Q: How does an antibody grip a greasy patch with charged groups on either side? That is the problem posed by this site on a rhodanese domain-containing protein from Campylobacter, where methionines lie between arginines and an aspartate.

The target is: MRKILLLGAAAAMAFAEISTVQVSPEAIKNYEQIVDIRTPAEWMETGVIKGAKTITFNATDKEGFLNELKANVDLKKPVALICRSGRRSAAAAMMIDSPELNIINLDGGMGSLINQGYKTTPYQK

The starting Fv is: VH: QVQLVQSGAEVKKPGASVKVSCKAFGYTFTNRYIHWVRQAPGQGLEWVGWIRLYRPDTNYAQKFQGRVTMTRDTSISTAYMELSRLRSDDTAVYYCARLPEGSLAFGIWGQGTMVTVSS VL: DIQMTQSPSSVSASVGDRVTIACRASESLDGFLNWYQQRPGKAPQLLIYAASKLHSGVPSRFSGSGSGTDFTLTINSLQPEDFATYYCQQTVDFPWTFGGGTKLEIK

In silico complex, binder last:
């Protein structure tokens, strides 16, 4: 198991940073800031992680997505992205992550999380 | 202007290893990932994997897992791809490429490095 | 892995023609589809990203369309310099995969 460790400059590190984490009910407890990047229809269908922010990711609008993140989370802290299976969240993480950010992809997505028995919170518009 | 310049052609025997370099030039430091893509003679394009340059991490296509190693030296803005236990079907042009400007598309490519594996 | 099927595998056309190239994915791509042009002996060059967005410096005679699993590259008013092989690529899931290519020959 690898710990997430934020390091300053790109100096030699005692620990490797983790950018992708296998999702589980236990793993999500490690993240203060979870963003569900699916569509509103998907949120209504399954519900969401308790406390997660809901911001749809659009492949053609990086700046719009970043602006929504800035309005909803503290970008100086780790931000974990989750979608249905991990595909969209990996793409979003690769598109927006930078030396100044710490974007984590929750691999397996809501599908895997629910299959492991997590009880979602109903989405409220 | 951002540019990727790769090391020269290599001729190798089966069982050997090859290490290809990809040096980035340019003022901007938005170069977050280097991807590697190969193309066998007369064939299409095949994604090999990526390396993240600022917080090191890698992701390799399953068929290369265990034979490919991607590294980088940020002090000289250079990424490397090493492929071991070479076979004749590893003969290909190897490209490095990157994802500029908030897209998931290879907007900048190296010139390619021909690796020939023959007995 | 997401399979990308391109058709036709080759096409011959005259200068001034309209050419269309199809790309079908085995799964929905959510708009994560790119098109590249590769001239003989050269690295590929990006034409279209995000299914329909024209890359900087690409002539407006190139356009991309489609959604879901079905995508099209269109070249209006074919020029002699458009002789090349064209590839589609998905970037929704690793490994990122390319279509098999379409070789465009100018009569």
């Amino acid at each position: 198991m690898r710990k997430i460790l934020l390091l300053g400059a790109a100096a030699a590190m005692a620990f490797a940073e983790i950018s992708t984490v296998q999702v589980s009910p236990e793993a999500i407890k490690n993240y203060e800031q979870i963003v569900d990047i699916r569509t509103p229809a998907e949120w209504m269908e399954t519900g969401v992680i308790k406390g997660a922010k809901t911001i749809t990711f659009n492949a053609t609008d990086k700046e719009g997505f970043l602006n929504e993140l800035k309005a909803n989370v503290d970008l100086k802290k780790p931000v974990a992205l989750i979608c249905r299976s991990g595909r969209r969240s990996a793409a979003a993480a690769m598109m927006i992550d930078s030396p100044e950010l710490n974007i984590i992809n929750l691999d397996g997505g809501m599908g895997s999380l629910i299959n492991q028995g997590y009880k979602t919170t109903p989405y409220q518009k | 202007q951002v540019q990727l310049v790769q090391s020269g052609a290599e001729v190798k025997k089966p069982g050997a290893s090859v290490k290809v370099s990809c040096k980035a030039f340019g003022y901007t430091f938005t170069n977050r990932y280097i991807h590697w893509v190969r193309q066998a003679p007369g064939q299409g394009l095949e994604w090999v994997g990526w390396i993240r340059l600022y917080r090191p991490d890698t992701n390799y296509a399953q068929k290369f897992q265990g034979r490919v190693t991607m590294t980088r030296d940020t002090s000289i803005s250079t990424a490397y791809m090493e492929l071991s236990r070479l076979r004749s079907d590893d003969t290909a042009v190897y490209y490095c490429a990157r994802l500029p400007e908030g897209s998931l598309a290879f907007g900048i490519w190296g010139q390619g490095t021909m690796v020939t594996v023959s007995s | 892995d997401i399979q990308m099927t391109q058709s036709p595998s080759s096409v011959s056309a005259s200068v001034g023609d309209r050419v269309t190239i199809a790309c079908r994915a085995s799964e929905s791509l959510d708009g994560f589809l790119n098109w590249y042009q590769q001239r003989p002996g050269k690295a590929p060059q990006l034409l279209i990203y995000a299914a329909s967005k024209l890359h900087s410096g690409v002539p407006s005679r190139f356009s991309g369309s489609g959604s879901g699993t079905d995508f099209t590259l269109t070249i209006n008013s074919l020029q002699p310099e458009d002789f090349a092989t064209y590839y589609c690529q998905q970037t929704v899931d690793f490994p990122w995969t390319f279509g098999g290519g379409t070789k465009l020959e100018i009569k």

A: At the outset, VH Tyr33, His35, Trp50, Leu99 and Leu104 join VL Phe94 and Trp96 around target Met94. VL Glu27 and Asp93 form salt bridges with target Arg87, while VH Tyr54 hydrogen-bonds to target Asp97. Numbering is sequential along each chain. Every structure and binding effect described here is computed, not measured.

Q: Each variant is built on the best design so far, the parent. What happens with VH Tyr54Val and VL Glu27Gln/Phe94Leu?

A: Predicted affinity falls, so the parent stays. VH Tyr54 lies against target Asp97, Ser98 and Pro99, hydrogen-bonding to Asp97 and the Ser98 backbone; valine keeps only the Pro99 contact. VL Gln27 just grazes target Arg87, without the salt bridge, and VL Leu94 loses touch with target Met94. Any of these losses could contribute.

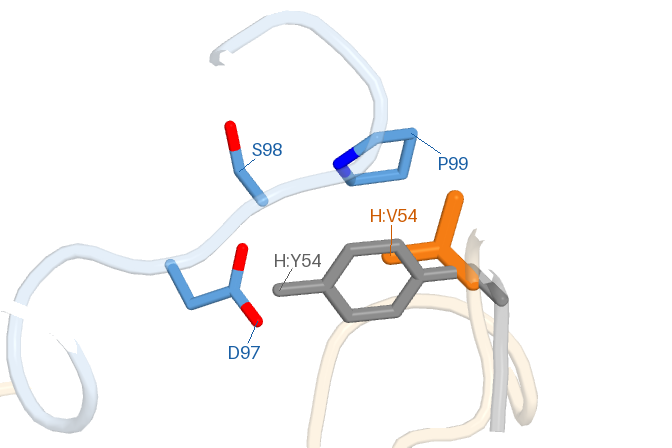
VH Tyr54Val beside target Asp97, Ser98 and Pro99, with the old side chain gray, the new one orange and target residues blue. Dashes in these pictures mark polar contacts in a single prediction; the discussion ignores those that don't recur across predictions.

Q: What about VL Leu29Val?

A: It is disfavored by the calculation and dropped. Neither side chain makes a lasting target contact, so the contacts offer no explanation. An indirect effect on the shape of CDR-L1 is possible.

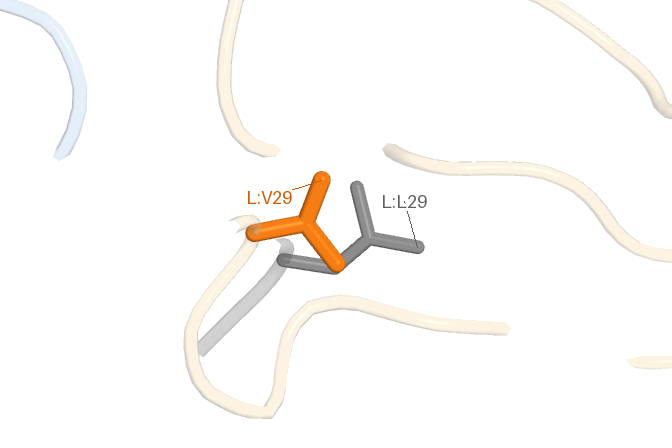
VL Leu29Val, with no target residue near enough to show.

Q: And VL Val92Ile/Phe94Asp, in CDR-L3?

A: The modelled interface improves greatly, and this becomes the parent. VL Ile92 rests against target Arg87 as valine does, and its extra carbon may cover the arginine's hydrocarbon stem better. VL Asp94 gives up the phenylalanine's contact with target Met94, which VH His35 also stops touching. Neither mutation can be credited separately.

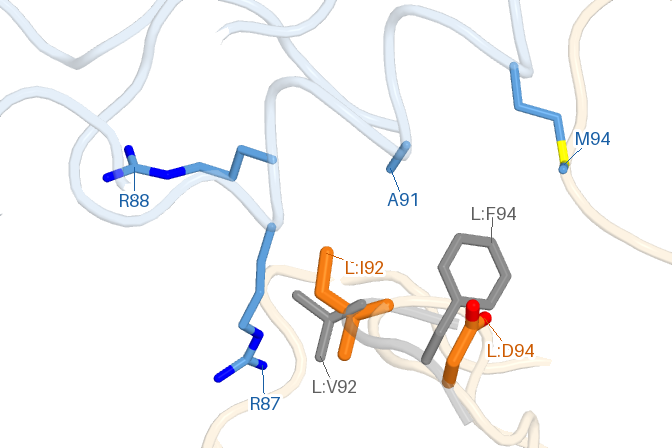
VL Val92Ile/Phe94Asp with target Arg87, Arg88, Ala91 and Met94.

Q: How does VL Ile92Glu/Trp96Gly fare?

A: It is strongly disfavored by the calculation and is not kept. In the parent, VL Ile92 meets target Arg87 and VL Trp96 meets target Met94. The variant cannot be placed reliably on the target, so its contacts are unknown. Removing the tryptophan ring plausibly opens a hole beside the methionine, though the glutamate may also matter.

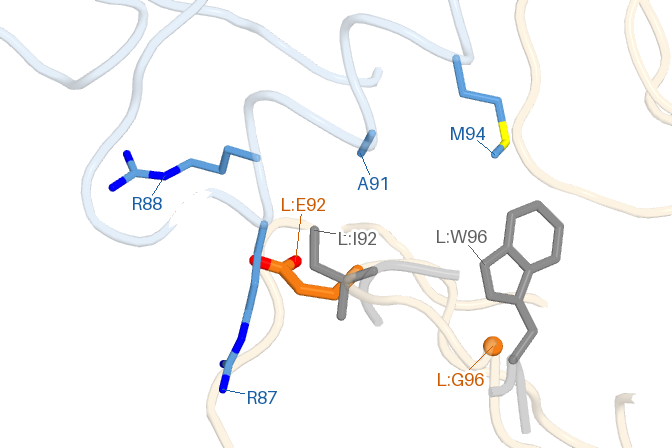
VL Ile92Glu/Trp96Gly with target Arg87, Arg88, Ala91 and Met94.

Q: What does VH Asn31Ser do?

A: Predicted affinity is essentially unchanged, and the parent stands. This CDR-H1 asparagine only brushes target Pro99, and serine makes no persistent contact, so there seems to be little at stake.

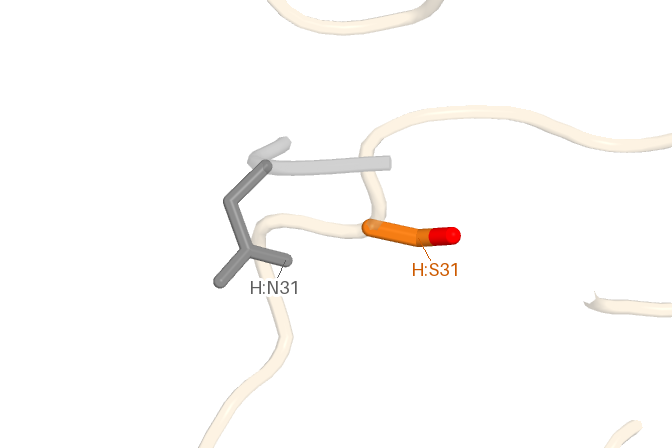
VH Asn31Ser, with the old binder overlaid on the new pose and no target residue close enough to draw.

Q: What comes of VH Pro56Asp/Ser103Leu with VL Ile92Met?

A: That variant is predicted to bind much more weakly and is discarded. VL Met92 hardly reaches target Arg87, and VL Asp30 loses its contact with target Arg88. VH Leu103 lacks the serine's faint touch on target Met95, while VH position 56 has no stable contact either way. Looser packing at the arginines is a plausible cause, but the VH mutations could also disturb their loops.

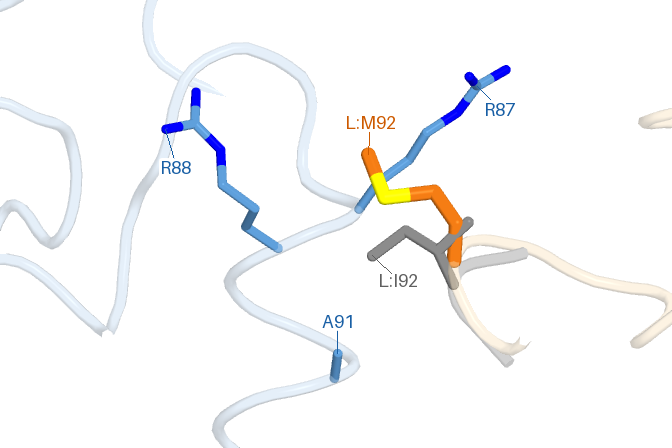
VL Ile92Met with target Arg87, Arg88 and Ala91.

Q: And VH Trp50Leu?

A: The modelled interface deteriorates, so tryptophan stays. Its broad ring in CDR-H2 presses against target Met94, whereas leucine only skims it. Hydrophobic character alone is apparently insufficient without the reach.

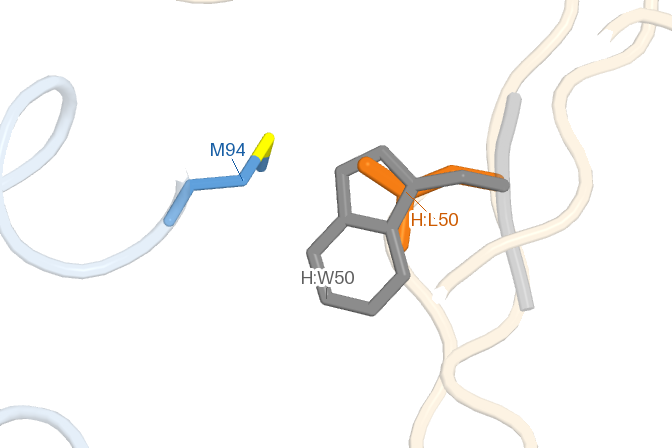
VH Trp50Leu beside target Met94.

Q: What about VH Leu99Tyr, in CDR-H3?

A: Predicted affinity falls, and leucine is retained. Both residues contact target Met94, so no lost contact accounts for it. The larger, more polar tyrosine may simply fit this space less well.

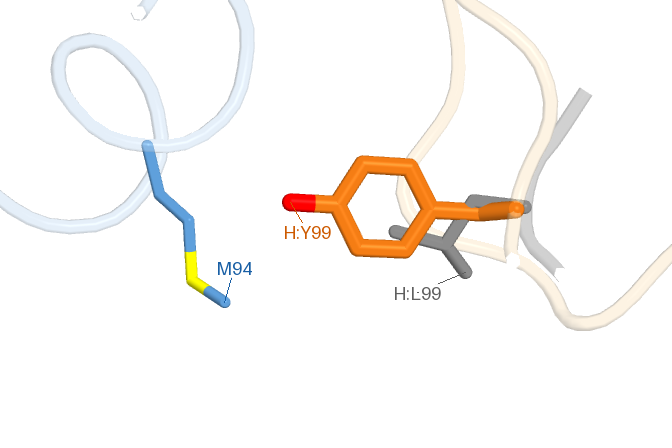
VH Leu99Tyr beside target Met94.

Q: How does VL Asp93Leu turn out?

A: It is predicted to bind more tightly and becomes the parent. VL Asp93 touches target Arg87 but no longer has the salt bridge seen in the starting design. Leucine preserves the contact, and VL Asp30 gains a salt bridge to that arginine. This suggests a division of labor, with hydrocarbon against the arginine's stem and a CDR-L1 carboxylate at its charged tip.

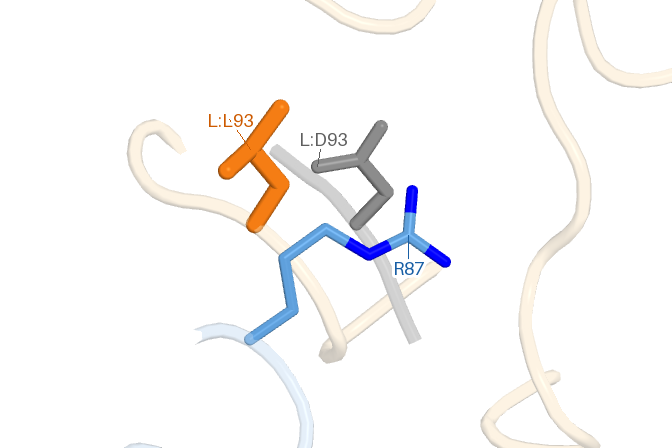
VL Asp93Leu beside target Arg87.

Q: What does VL Ile92Gln do?

A: Predicted affinity falls sharply, so isoleucine stays. Glutamine still lies against target Arg87, but the salt bridge from VL Asp30 disappears, as does the hydrogen bond from VH Tyr33 to target Asp97. New hydrogen bonds from VH Arg32 and Arg52 do not compensate. A branched, nonpolar residue here may help seat the arginine, which would also fit the glutamate and methionine variants.

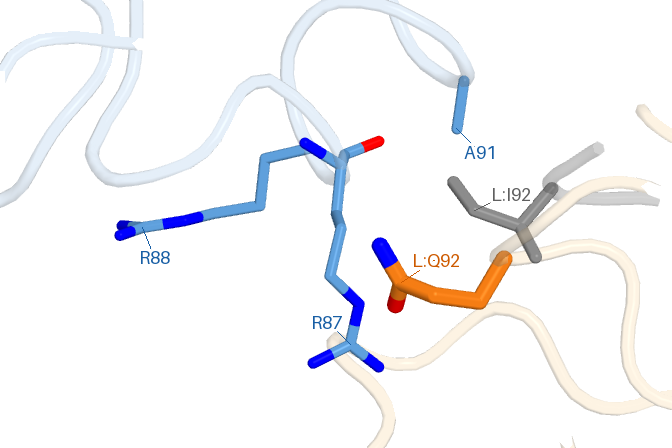
VL Ile92Gln with target Arg87, Arg88 and Ala91.

Q: And VL Phe32Met?

A: The calculation strongly disfavors it, and the parent is unchanged. The CDR-L1 phenylalanine nestles against target Phe57, Ala59 and Ala91. Methionine reaches all of these and Arg88 too, yet target Arg87 loses its hydrogen bond to the VL Ser28 backbone and its salt bridge to VL Asp30. The rigid ring may brace the loop in a way that a flexible chain cannot.

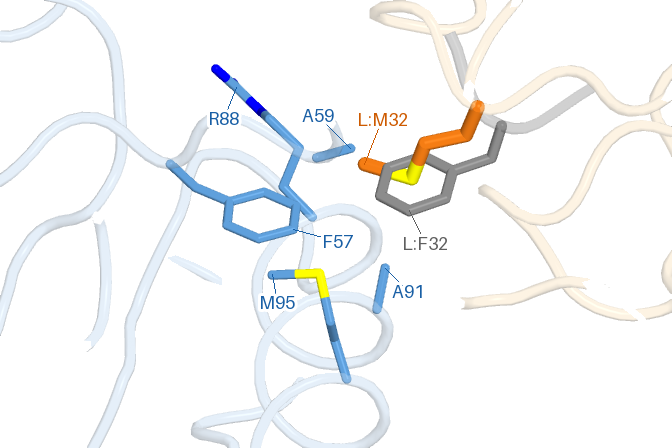
VL Phe32Met among target Phe57, Ala59, Arg88, Ala91 and Met95.

Q: What happens with VH Arg32Tyr/Tyr33Phe/Glu101Asp?

A: Predicted affinity rises, and this variant takes over as parent. VH Arg32 only grazes target Asp97, whereas tyrosine settles against target Ser98 and Pro99. VH Phe33 still touches target Met94 and Asp97 but lacks the hydrogen bond to the latter. VH Asp101 preserves the salt bridge to target Lys62, and VH His35 regains target Met94. The new ring against proline is an attractive explanation, although its effect is not isolated.

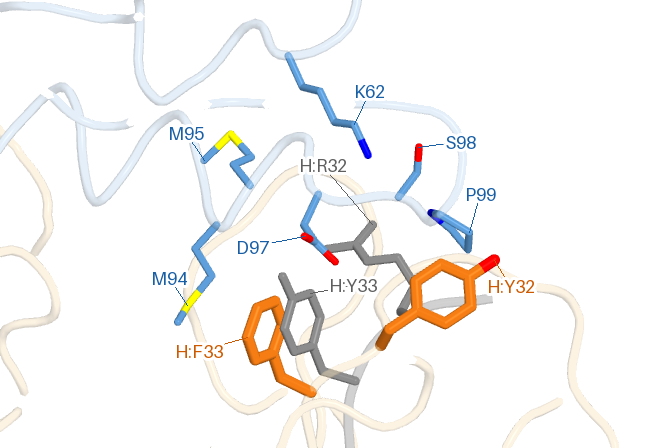
VH Arg32Tyr/Tyr33Phe with target Lys62, Met94, Met95, Asp97, Ser98 and Pro99.

Q: What about VH Phe106Thr with VL Gly31Leu/Leu33Phe?

A: The modelled interface deteriorates badly, and the variant is set aside. None of these positions steadily contacts the target in the parent, and the variant yields no trustworthy arrangement of the complex. The mutations may disrupt the loops or their support, but the contacts cannot establish that.

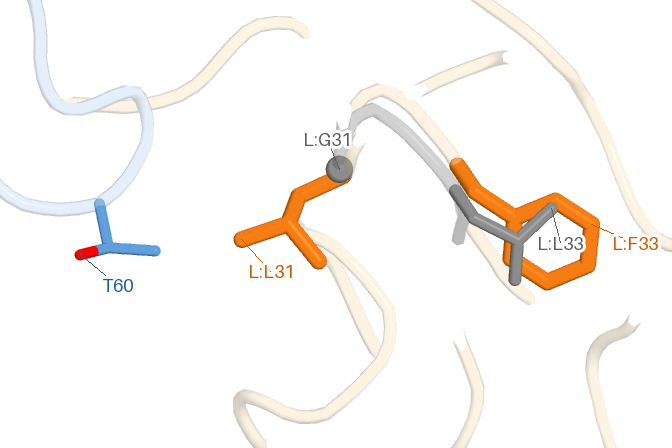
VL Gly31Leu/Leu33Phe with target Thr60.

Q: How does VH Ile34Asn fare?

A: It is predicted to bind more weakly and is not carried forward. Neither residue engages the target directly. However, VH Tyr32 loses target Ser98 and Pro99, and VH His35 loses target Met94, while VL Ala50 picks up target Ala59. The isoleucine probably anchors CDR-H1 from within, a role poorly suited to a polar amide.

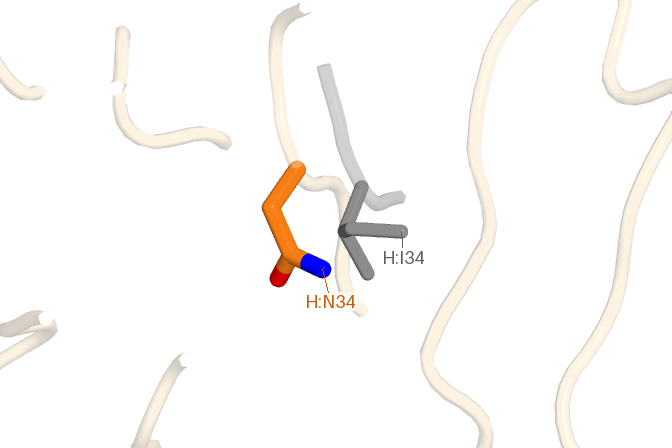
VH Ile34Asn, with no target residue within drawing range.

Q: And VH Tyr54Arg?

A: The calculation disfavors it, so tyrosine remains. Arginine forms a salt bridge with target Asp97 and still touches Ser98 and Pro99, but the hydrogen bond to the Ser98 backbone goes. VH Tyr32 also leaves that target loop, and VH Asp101 loses its salt bridge to target Lys62. The new charge pair seems not to repay those losses.

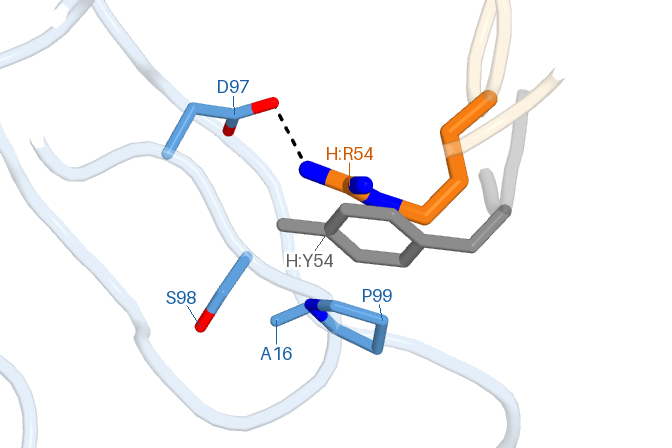
VH Tyr54Arg with target Ala16, Asp97, Ser98 and Pro99.

Q: Which design comes out best overall?

A: The one carrying VH Arg32Tyr/Tyr33Phe/Glu101Asp and VL Val92Ile/Asp93Leu/Phe94Asp. It is predicted to bind far more tightly than the starting Fv, with a confidently modelled interface.

Its sequence is: VH: QVQLVQSGAEVKKPGASVKVSCKAFGYTFTNYFIHWVRQAPGQGLEWVGWIRLYRPDTNYAQKFQGRVTMTRDTSISTAYMELSRLRSDDTAVYYCARLPDGSLAFGIWGQGTMVTVSS VL: DIQMTQSPSSVSASVGDRVTIACRASESLDGFLNWYQQRPGKAPQLLIYAASKLHSGVPSRFSGSGSGTDFTLTINSLQPEDFATYYCQQTILDPWTFGGGTKLEIK

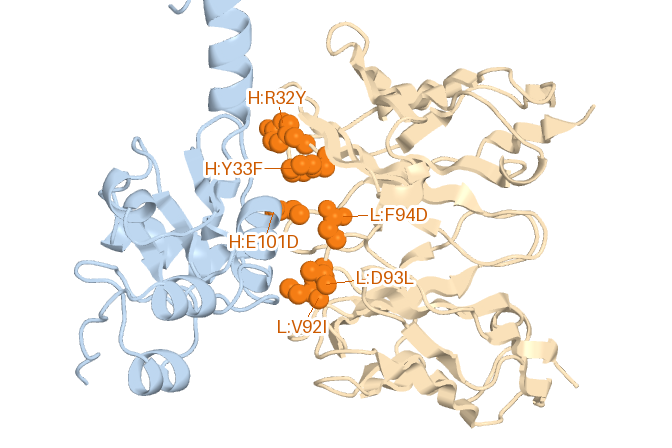
The whole final complex, with the target pale blue, the binder pale orange and side chains that differ from the start as orange spheres.

Q: What does this target want from a binder?

A: The predictions favor a fitted, largely nonpolar pocket around target Met94, with a broad ring at VH Trp50 and an aliphatic residue at VH Leu99, alongside VH Phe33, His35 and Leu104 and VL Trp96. At target Arg87, they favor branched hydrocarbon from VL Ile92 and Leu93, with negative charge supplied by VL Glu27 and Asp30 and the ring of VL Phe32 nearby. Along the target loop from Asp97 to Pro99, the preferred design uses VH Tyr54 for both packing and hydrogen bonds, joined by VH Tyr32 and Arg52, while VH Asp101 pairs with target Lys62.

The calculations argue against a polar residue at VL 92, against replacing the rings at VH 50, VH 54 or VL 32, and against tyrosine at VH 99. They also favor keeping VH Ile34 and VL Leu29, where mutations lower predicted affinity even without steady contact with the target.